The target is the phage gp6-like head-tail connector protein from an unclassified Aureimonas.

Target sequence: MAPSVADLKAQLTIEHDEDDALLAGKITAATGYMLDYTGRDEIPKGERAASAYREAILLTAAHLYTHRGDGSEIVDIPATARRLVAAYYDWPI

Starting nanobody, numbered sequentially rather than by an antibody scheme: DVQLVESGGGLVQPGGSLRLSCAASESILRFLTLAWYRQGPGEQRELVAVIYATGVEKYADSVKGRFTISRDNAKNMVYLLMSNLRPEDTAVYYCNRLRSGPWGQGTQVTVSS

Predicted starting complex, target first:
Amino acid sequence: MAPSVADLKAQLTIEHDEDDALLAGKITAATGYMLDYTGRDEIPKGERAASAYREAILLTAAHLYTHRGDGSEIVDIPATARRLVAAYYDWPI
Amino acid sequence: DVQLVESGGGLVQPGGSLRLSCAASESILRFLTLAWYRQGPGEQRELVAVIYATGVEKYADSVKGRFTISRDNAKNMVYLLMSNLRPEDTAVYYCNRLRSGPWGQGTQVTVSS
Repeated sequence: MAPSVADLKAQLTIEHDEDDALLAGKITAATGYMLDYTGRDEIPKGERAASAYREAILLTAAHLYTHRGDGSEIVDIPATARRLVAAYYDWPI
Repeated sequence: DVQLVESGGGLVQPGGSLRLSCAASESILRFLTLAWYRQGPGEQRELVAVIYATGVEKYADSVKGRFTISRDNAKNMVYLLMSNLRPEDTAVYYCNRLRSGPWGQGTQVTVSS
């Protein structure tokens, strides 16, 4: 289950609603990046996989949000987020 | 979002070599798991090679030892070096994520005498 905007706000200690649309966009981007990183169309079934991706998505979305003004083209996926989902690479061949 | 454009195809004799290129429109490439696929005349598209963000490479049995996938993150490029080409390697080659489409135009490789 993907994290909510409320979950991300709790992680970032945000108490206002002014960035809700921006935060939702970061969650969407982070979800896509973690799936693309592991080569999958959807989060694998199972509670352990769901928890790993949820935490990885939160870490990545928080990173994207806090670095949104850097002007860099390069998207940085935190090493901790990448490590959380490393066991879930899809190996089609 | 990230656009992937294939190039480098051509006509080559059996035993020859070609290097295909896949250009990414954005610098996210180093975190993507990317693959080369091919589709021969009247055939379904098949997975040929994968390069994972970690650098792990995987190959279909039909090309193992002959093809090499590689990544150049500084240039936002993924390559497929094809050596010792055979007529059965004739196909349109596509670069994509491991996920479903969308697909690019591809690049034609024809191996013929």

All structures and outcomes here are computed, not measured, and come from scoring the interface of predicted complexes.

The first round makes S100Y in the binder's CDR3, where the serine only grazes the target's D41. The variant is far inferior to the starting design by the score. It cannot be placed reliably on the target, so there are no new contacts to explain the drop. The starting design remains the current lead.

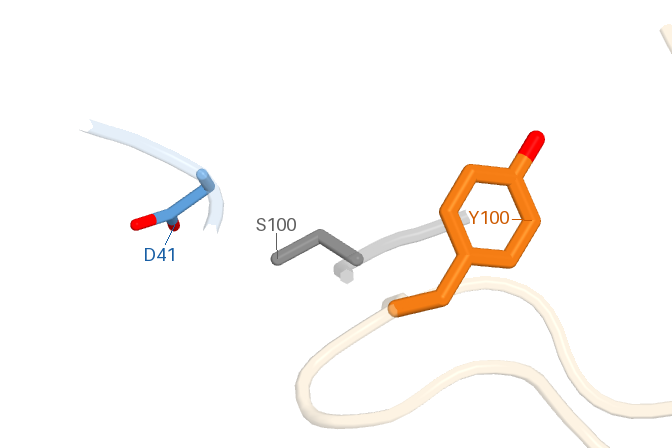
S100Y near target D41, with the old side chain in gray, the new one in orange and the target in blue. These views use one predicted model apiece and draw its polar contacts as dashes; the text counts only contacts that most of the models share.

Round 2 pairs T33L in CDR1 with Y52V in CDR2. T33 hydrogen-bonds to the backbone of target D36 and Y37 and rests against G39, while Y52 lies along target Y89, D90 and W91 and bonds to the D90 backbone. The pair is predicted to impair binding severely. No dependable complex emerges, perhaps because both edits remove a hydroxyl from a position that meets target backbone.

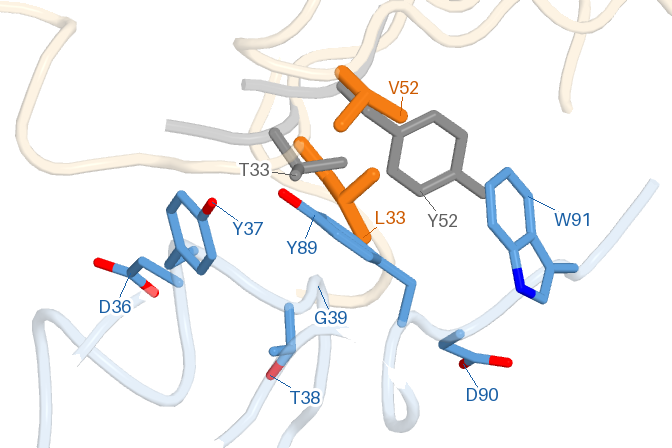
T33L and Y52V laid onto the earlier design's pose, with target D36 to G39 and Y89 to W91.

Next come Y59D in CDR2 and L98F in CDR3. Y59 brushes target I93, and L98 sits against target G39 and P92. This variant is less likely to bind, by the model. Its placement is uncertain, and the cost of the new charge cannot be separated from that of the larger ring.

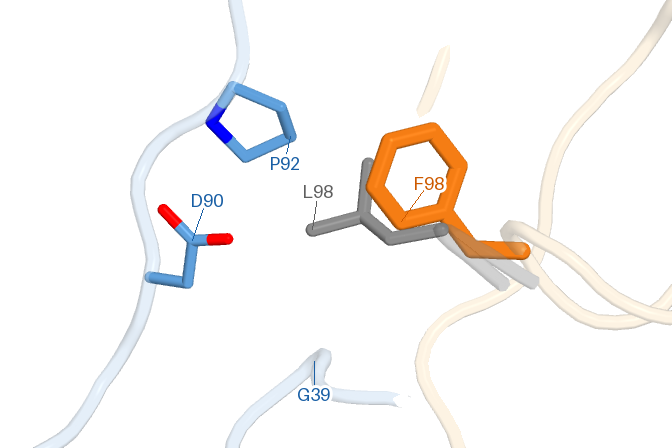
L98F with target G39, D90 and P92.

Round 4 combines K58I and L98S. K58, in CDR2, lies against target W91 and I93, close to where L98 meets G39 and P92. The edits are expected to reduce affinity sharply, and no convincing binding mode is found. Shortening both side chains may leave the target's nonpolar C-terminal residues poorly covered.

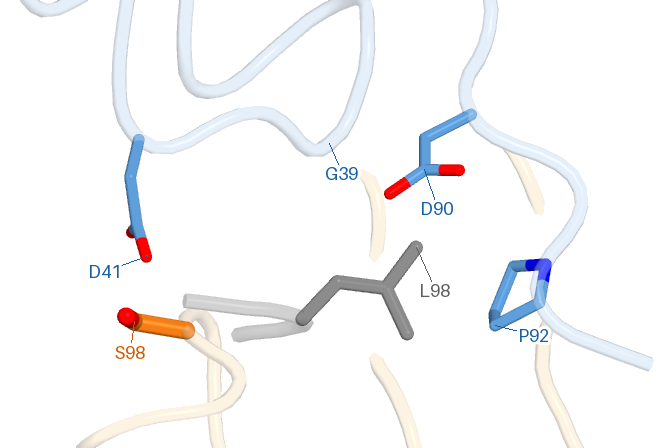
L98S laid onto the earlier design's pose, with target G39, D41, D90 and P92.

S27T and R30V both fall in CDR1, where S27 contacts target E73 and I74 and R30 skims I74, V75 and D76. Together they are predicted to be very damaging. The model settles on no clear arrangement, and the modest original contacts do not explain so large a loss.

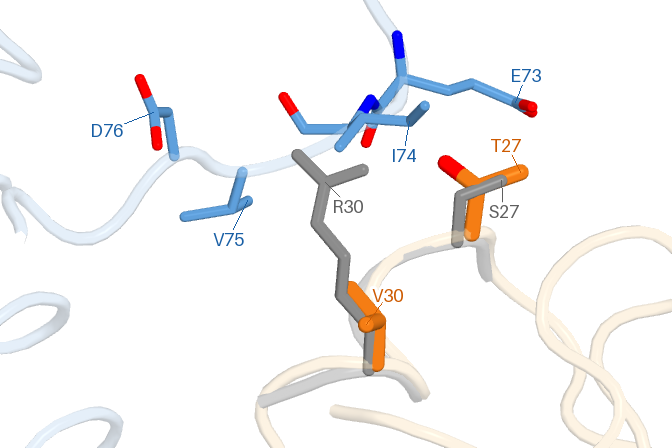
S27T and R30V laid onto the earlier design's pose, with target E73 to D76.

Round 6 tries S100R, replacing the CDR3 serine that lightly touches target D41. The edit is predicted to improve binding, and the variant becomes the current lead. R100 itself still only grazes D41, but neighbouring binder R99 switches its salt bridge from target D36 to D90. Extra positive charge plausibly suits this acidic patch and lets the loop's arginines spread across it.

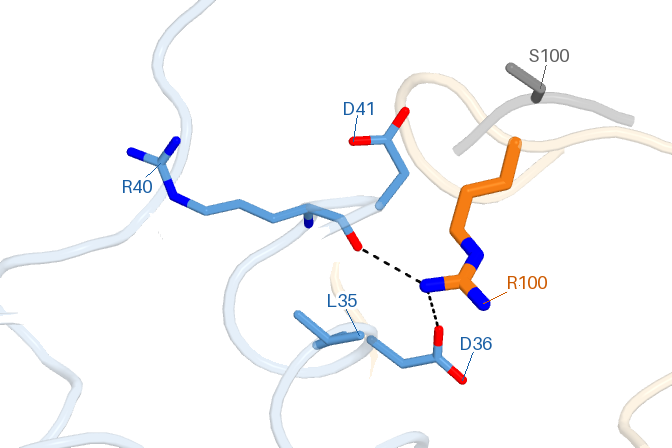
S100R with target L35, D36, R40 and D41.

With R100 carried forward, L32V shortens a CDR1 side chain that leans on target D36. It is predicted to be tolerated, with no real change, and is not kept. Valine makes the same contact, which suggests that leucine's extra reach is unnecessary.

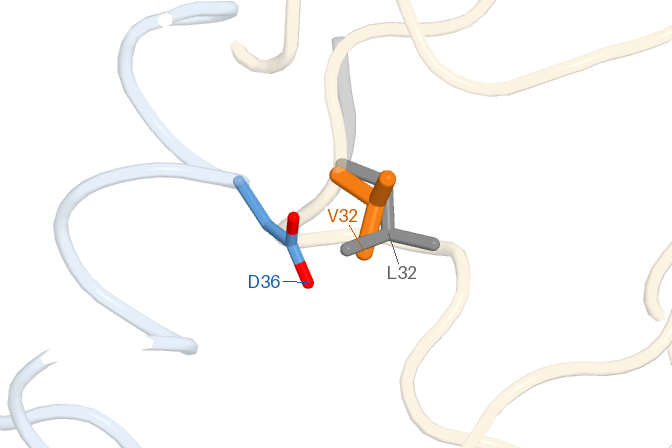
L32V beside target D36.

Round 8 makes R97S and R100N in CDR3. R97 presses against target D36 and forms a salt bridge with it, while R100 lies at the edge of D41. The result is far inferior to the current lead by the score. No trustworthy pose is obtained. Removing two positive charges from a loop facing aspartates is a likely cause, though neither edit is tested alone.

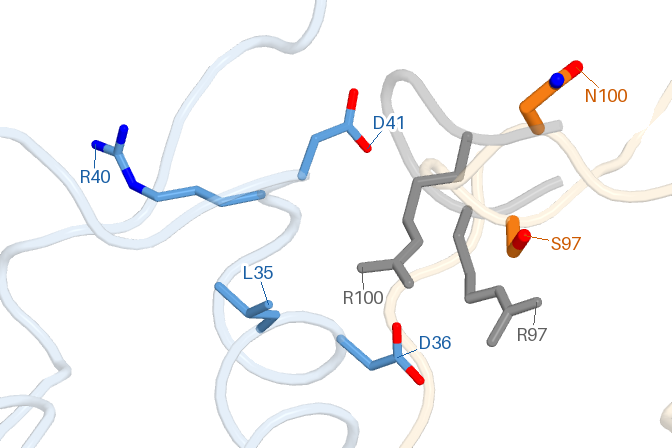
R97S and R100N with target L35, D36, R40 and D41.

F31E and T33F come next, both in CDR1. F31 nestles against target D76, I77 and R82, and T33 holds the target backbone at D36 and Y37. By the model, this variant is much less likely to bind. Its position is unresolved, but glutamate could be repelled by D76, and phenylalanine may be too bulky for threonine's close approach.

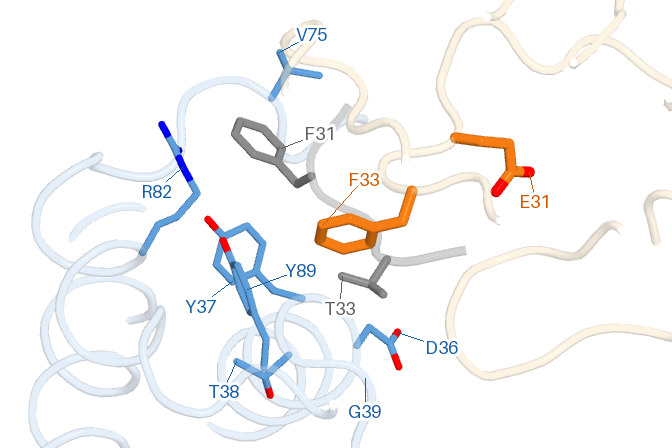
T33F and F31E with target D36 to G39, V75, R82 and Y89.

Round 10 joins S27F in CDR1 with R99L in CDR3. In the current lead, S27 touches target I74 and R99 pairs with target D90. A large reduction in affinity is expected, and the complex is too uncertain to read. Leucine cannot keep the salt bridge, although the new ring at 27 may also contribute.

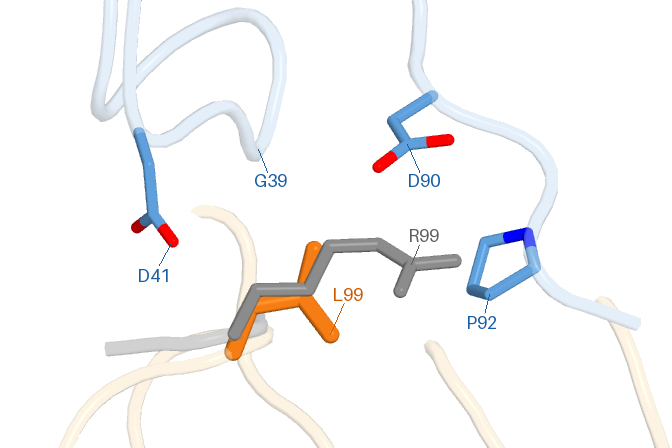
R99L with target G39, D41, D90 and P92.

F31L and T33I revisit the ring that meets target D76, I77 and R82 and the threonine bonded to target D36 and Y37. The pair is predicted to impair binding. L31 reaches only I77, while I33 touches target Y37, T38 and Y89 without the old hydrogen bonds. Binder R30 also ends up near the like-charged target R82. The new nonpolar contacts apparently fail to offset these changes.

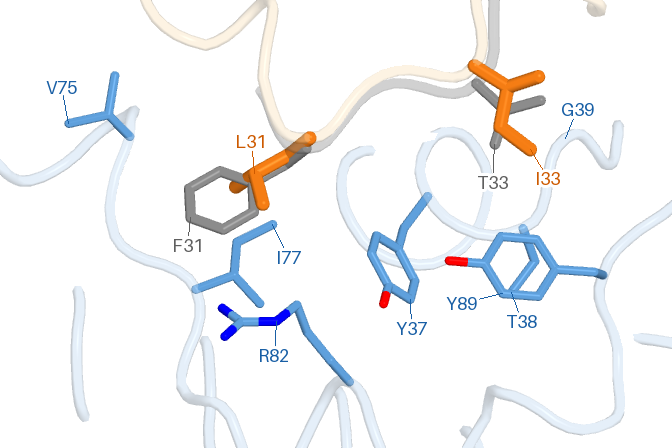
T33I and F31L with target residues including Y37, T38, I77, R82 and Y89.

Round 12 tests R100H alone, at the arginine bordering target D41. It is predicted to be highly damaging and yields no reliable complex. Histidine is mostly uncharged at neutral pH, but so was the original serine, so charge is probably only part of the story. Given the tyrosine result, a ring may fit poorly here.

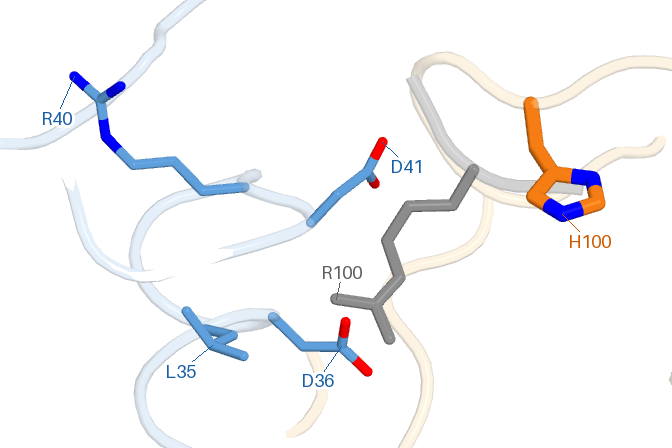
R100H with target L35, D36, R40 and D41.

K58Y puts an aromatic residue in place of the CDR2 lysine lying across target W91 and I93. By the score it is far inferior, and its binding geometry is left undefined. Lysine's flexible hydrocarbon stem may follow this surface in a way that neither tyrosine nor the earlier isoleucine can.

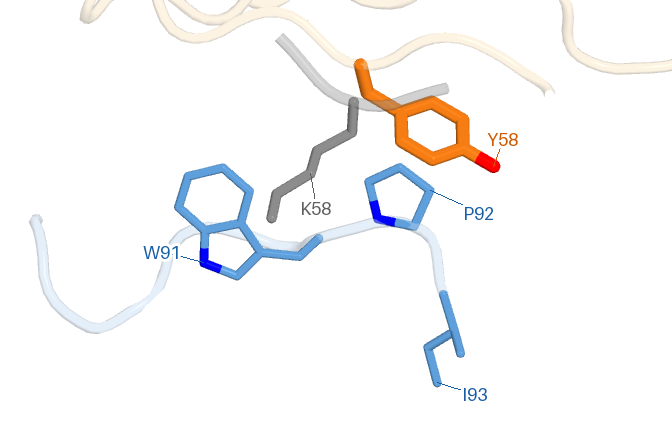
K58Y with target W91, P92 and I93.

Round 14 makes Y52P, at the tyrosine that spans target Y89 to W91 and bonds to the D90 backbone. The edit is expected to reduce affinity. Proline still touches Y89 and W91 but loses D90, and binder T54 and V56 lose their respective contacts with Y89 and W91. Tyrosine thus seems both to supply a hydrogen bond and to help seat CDR2.

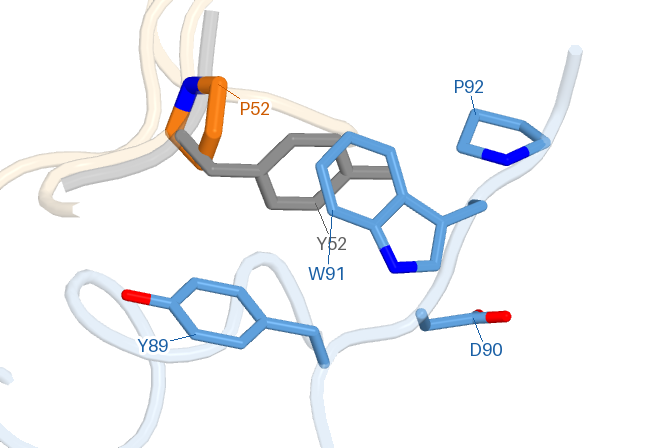
Y52P with target Y89, D90, W91 and P92.

L32V then returns alongside T54E in CDR2. L32 rests on target D36, and T54 on target Y89. The combination is expected to enhance affinity, and both edits pass into the current lead. V32 keeps its D36 contact. E54 forms a salt bridge with target R82, touches and hydrogen-bonds to target Y37, and bonds to Y89 through its own backbone. Binder F31 also gains contact with Y37. Since L32V alone changed little, the gain probably comes from glutamate, which has the length and charge to engage R82.

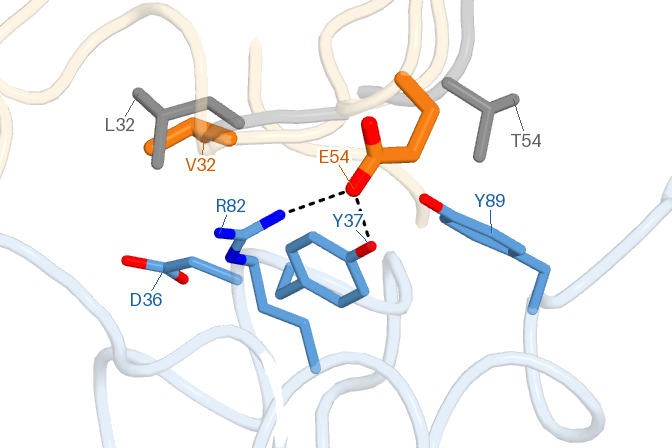
T54E and L32V with target D36, Y37, R82 and Y89.

Round 16 tries T33S and Y52N. T33 bonds to the target backbone at D36 and Y37, and Y52 does so at D90. Binding is predicted to be greatly impaired. S33 only skims target D36, Y37 and Y89, and N52 keeps Y89 and W91 but loses D90. Binder F31 and E54 no longer sit snugly against Y37, and E54 loses its bond to Y89. New contacts from binder F31, V50 and R99 to target V75, W91 and G39, respectively, do not compensate. Polarity alone seems insufficient without the original shape and reach.

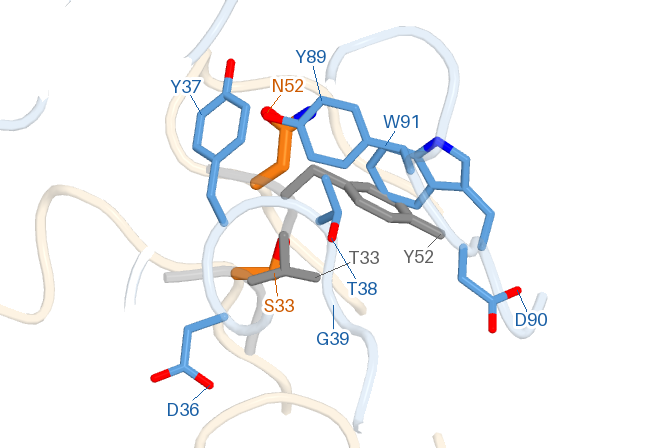
T33S and Y52N with target D36 to G39 and Y89 to W91.

E57T changes a CDR2 residue with no consistent target contact. The edit is predicted to be neutral, and the current lead stands. Threonine makes no lasting contact either, which probably explains the indifference.

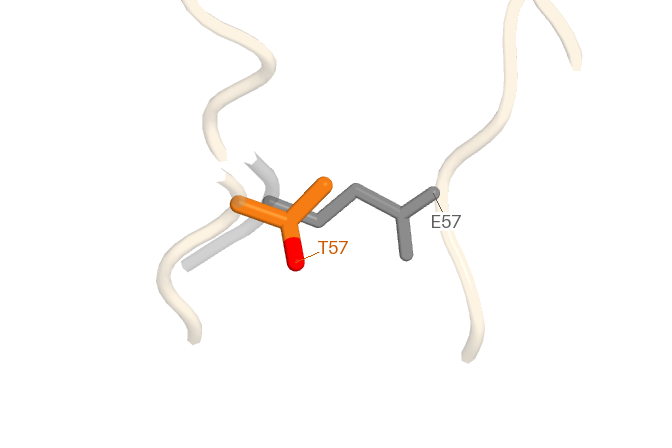
E57T, with no target residue close enough to be drawn.

The best design overall is the one from round 15, carrying L32V, T54E and S100R. It is far superior to the start by the score, and its interface is predicted with moderate confidence.

Final sequence: DVQLVESGGGLVQPGGSLRLSCAASESILRFVTLAWYRQGPGEQRELVAVIYAEGVEKYADSVKGRFTISRDNAKNMVYLLMSNLRPEDTAVYYCNRLRRGPWGQGTQVTVSS

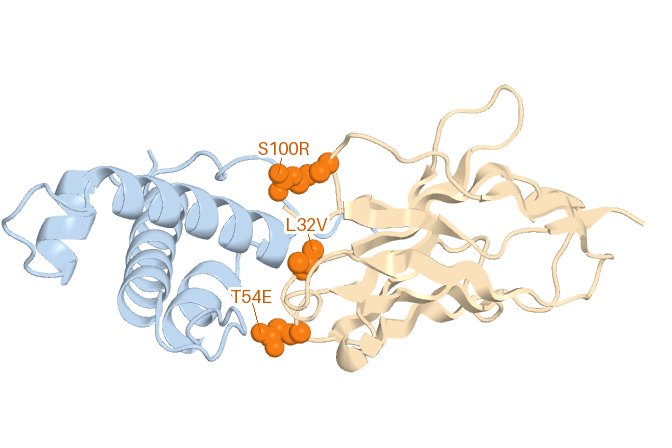
The whole final complex, with the target in pale blue, the binder in pale orange and the side chains that differ from the start as orange spheres.

For this target, the predictions favor a binder that matches charge locally. In the final model, binder R97 and R100 pair with target D36, R99 with target D90, and E54 with target R82. Around these, the favored binder has an aromatic F31 against target Y37, D76, I77 and R82, a compact T33 bonded to the target backbone, and a Y52 that reaches the D90 backbone. The target's W91 to I93 tail is covered by the aliphatic parts of binder L47, V50, V56, K58 and L98.

Binder position 32 accepts leucine or valine, and 57 glutamate or threonine. The predictions argue against rings at 58 and 100 and proline at 52. They also disfavor removing CDR3 arginines or replacing S27, F31, T33 or L98, though that evidence comes mostly from paired edits and cannot be pinned on each position separately.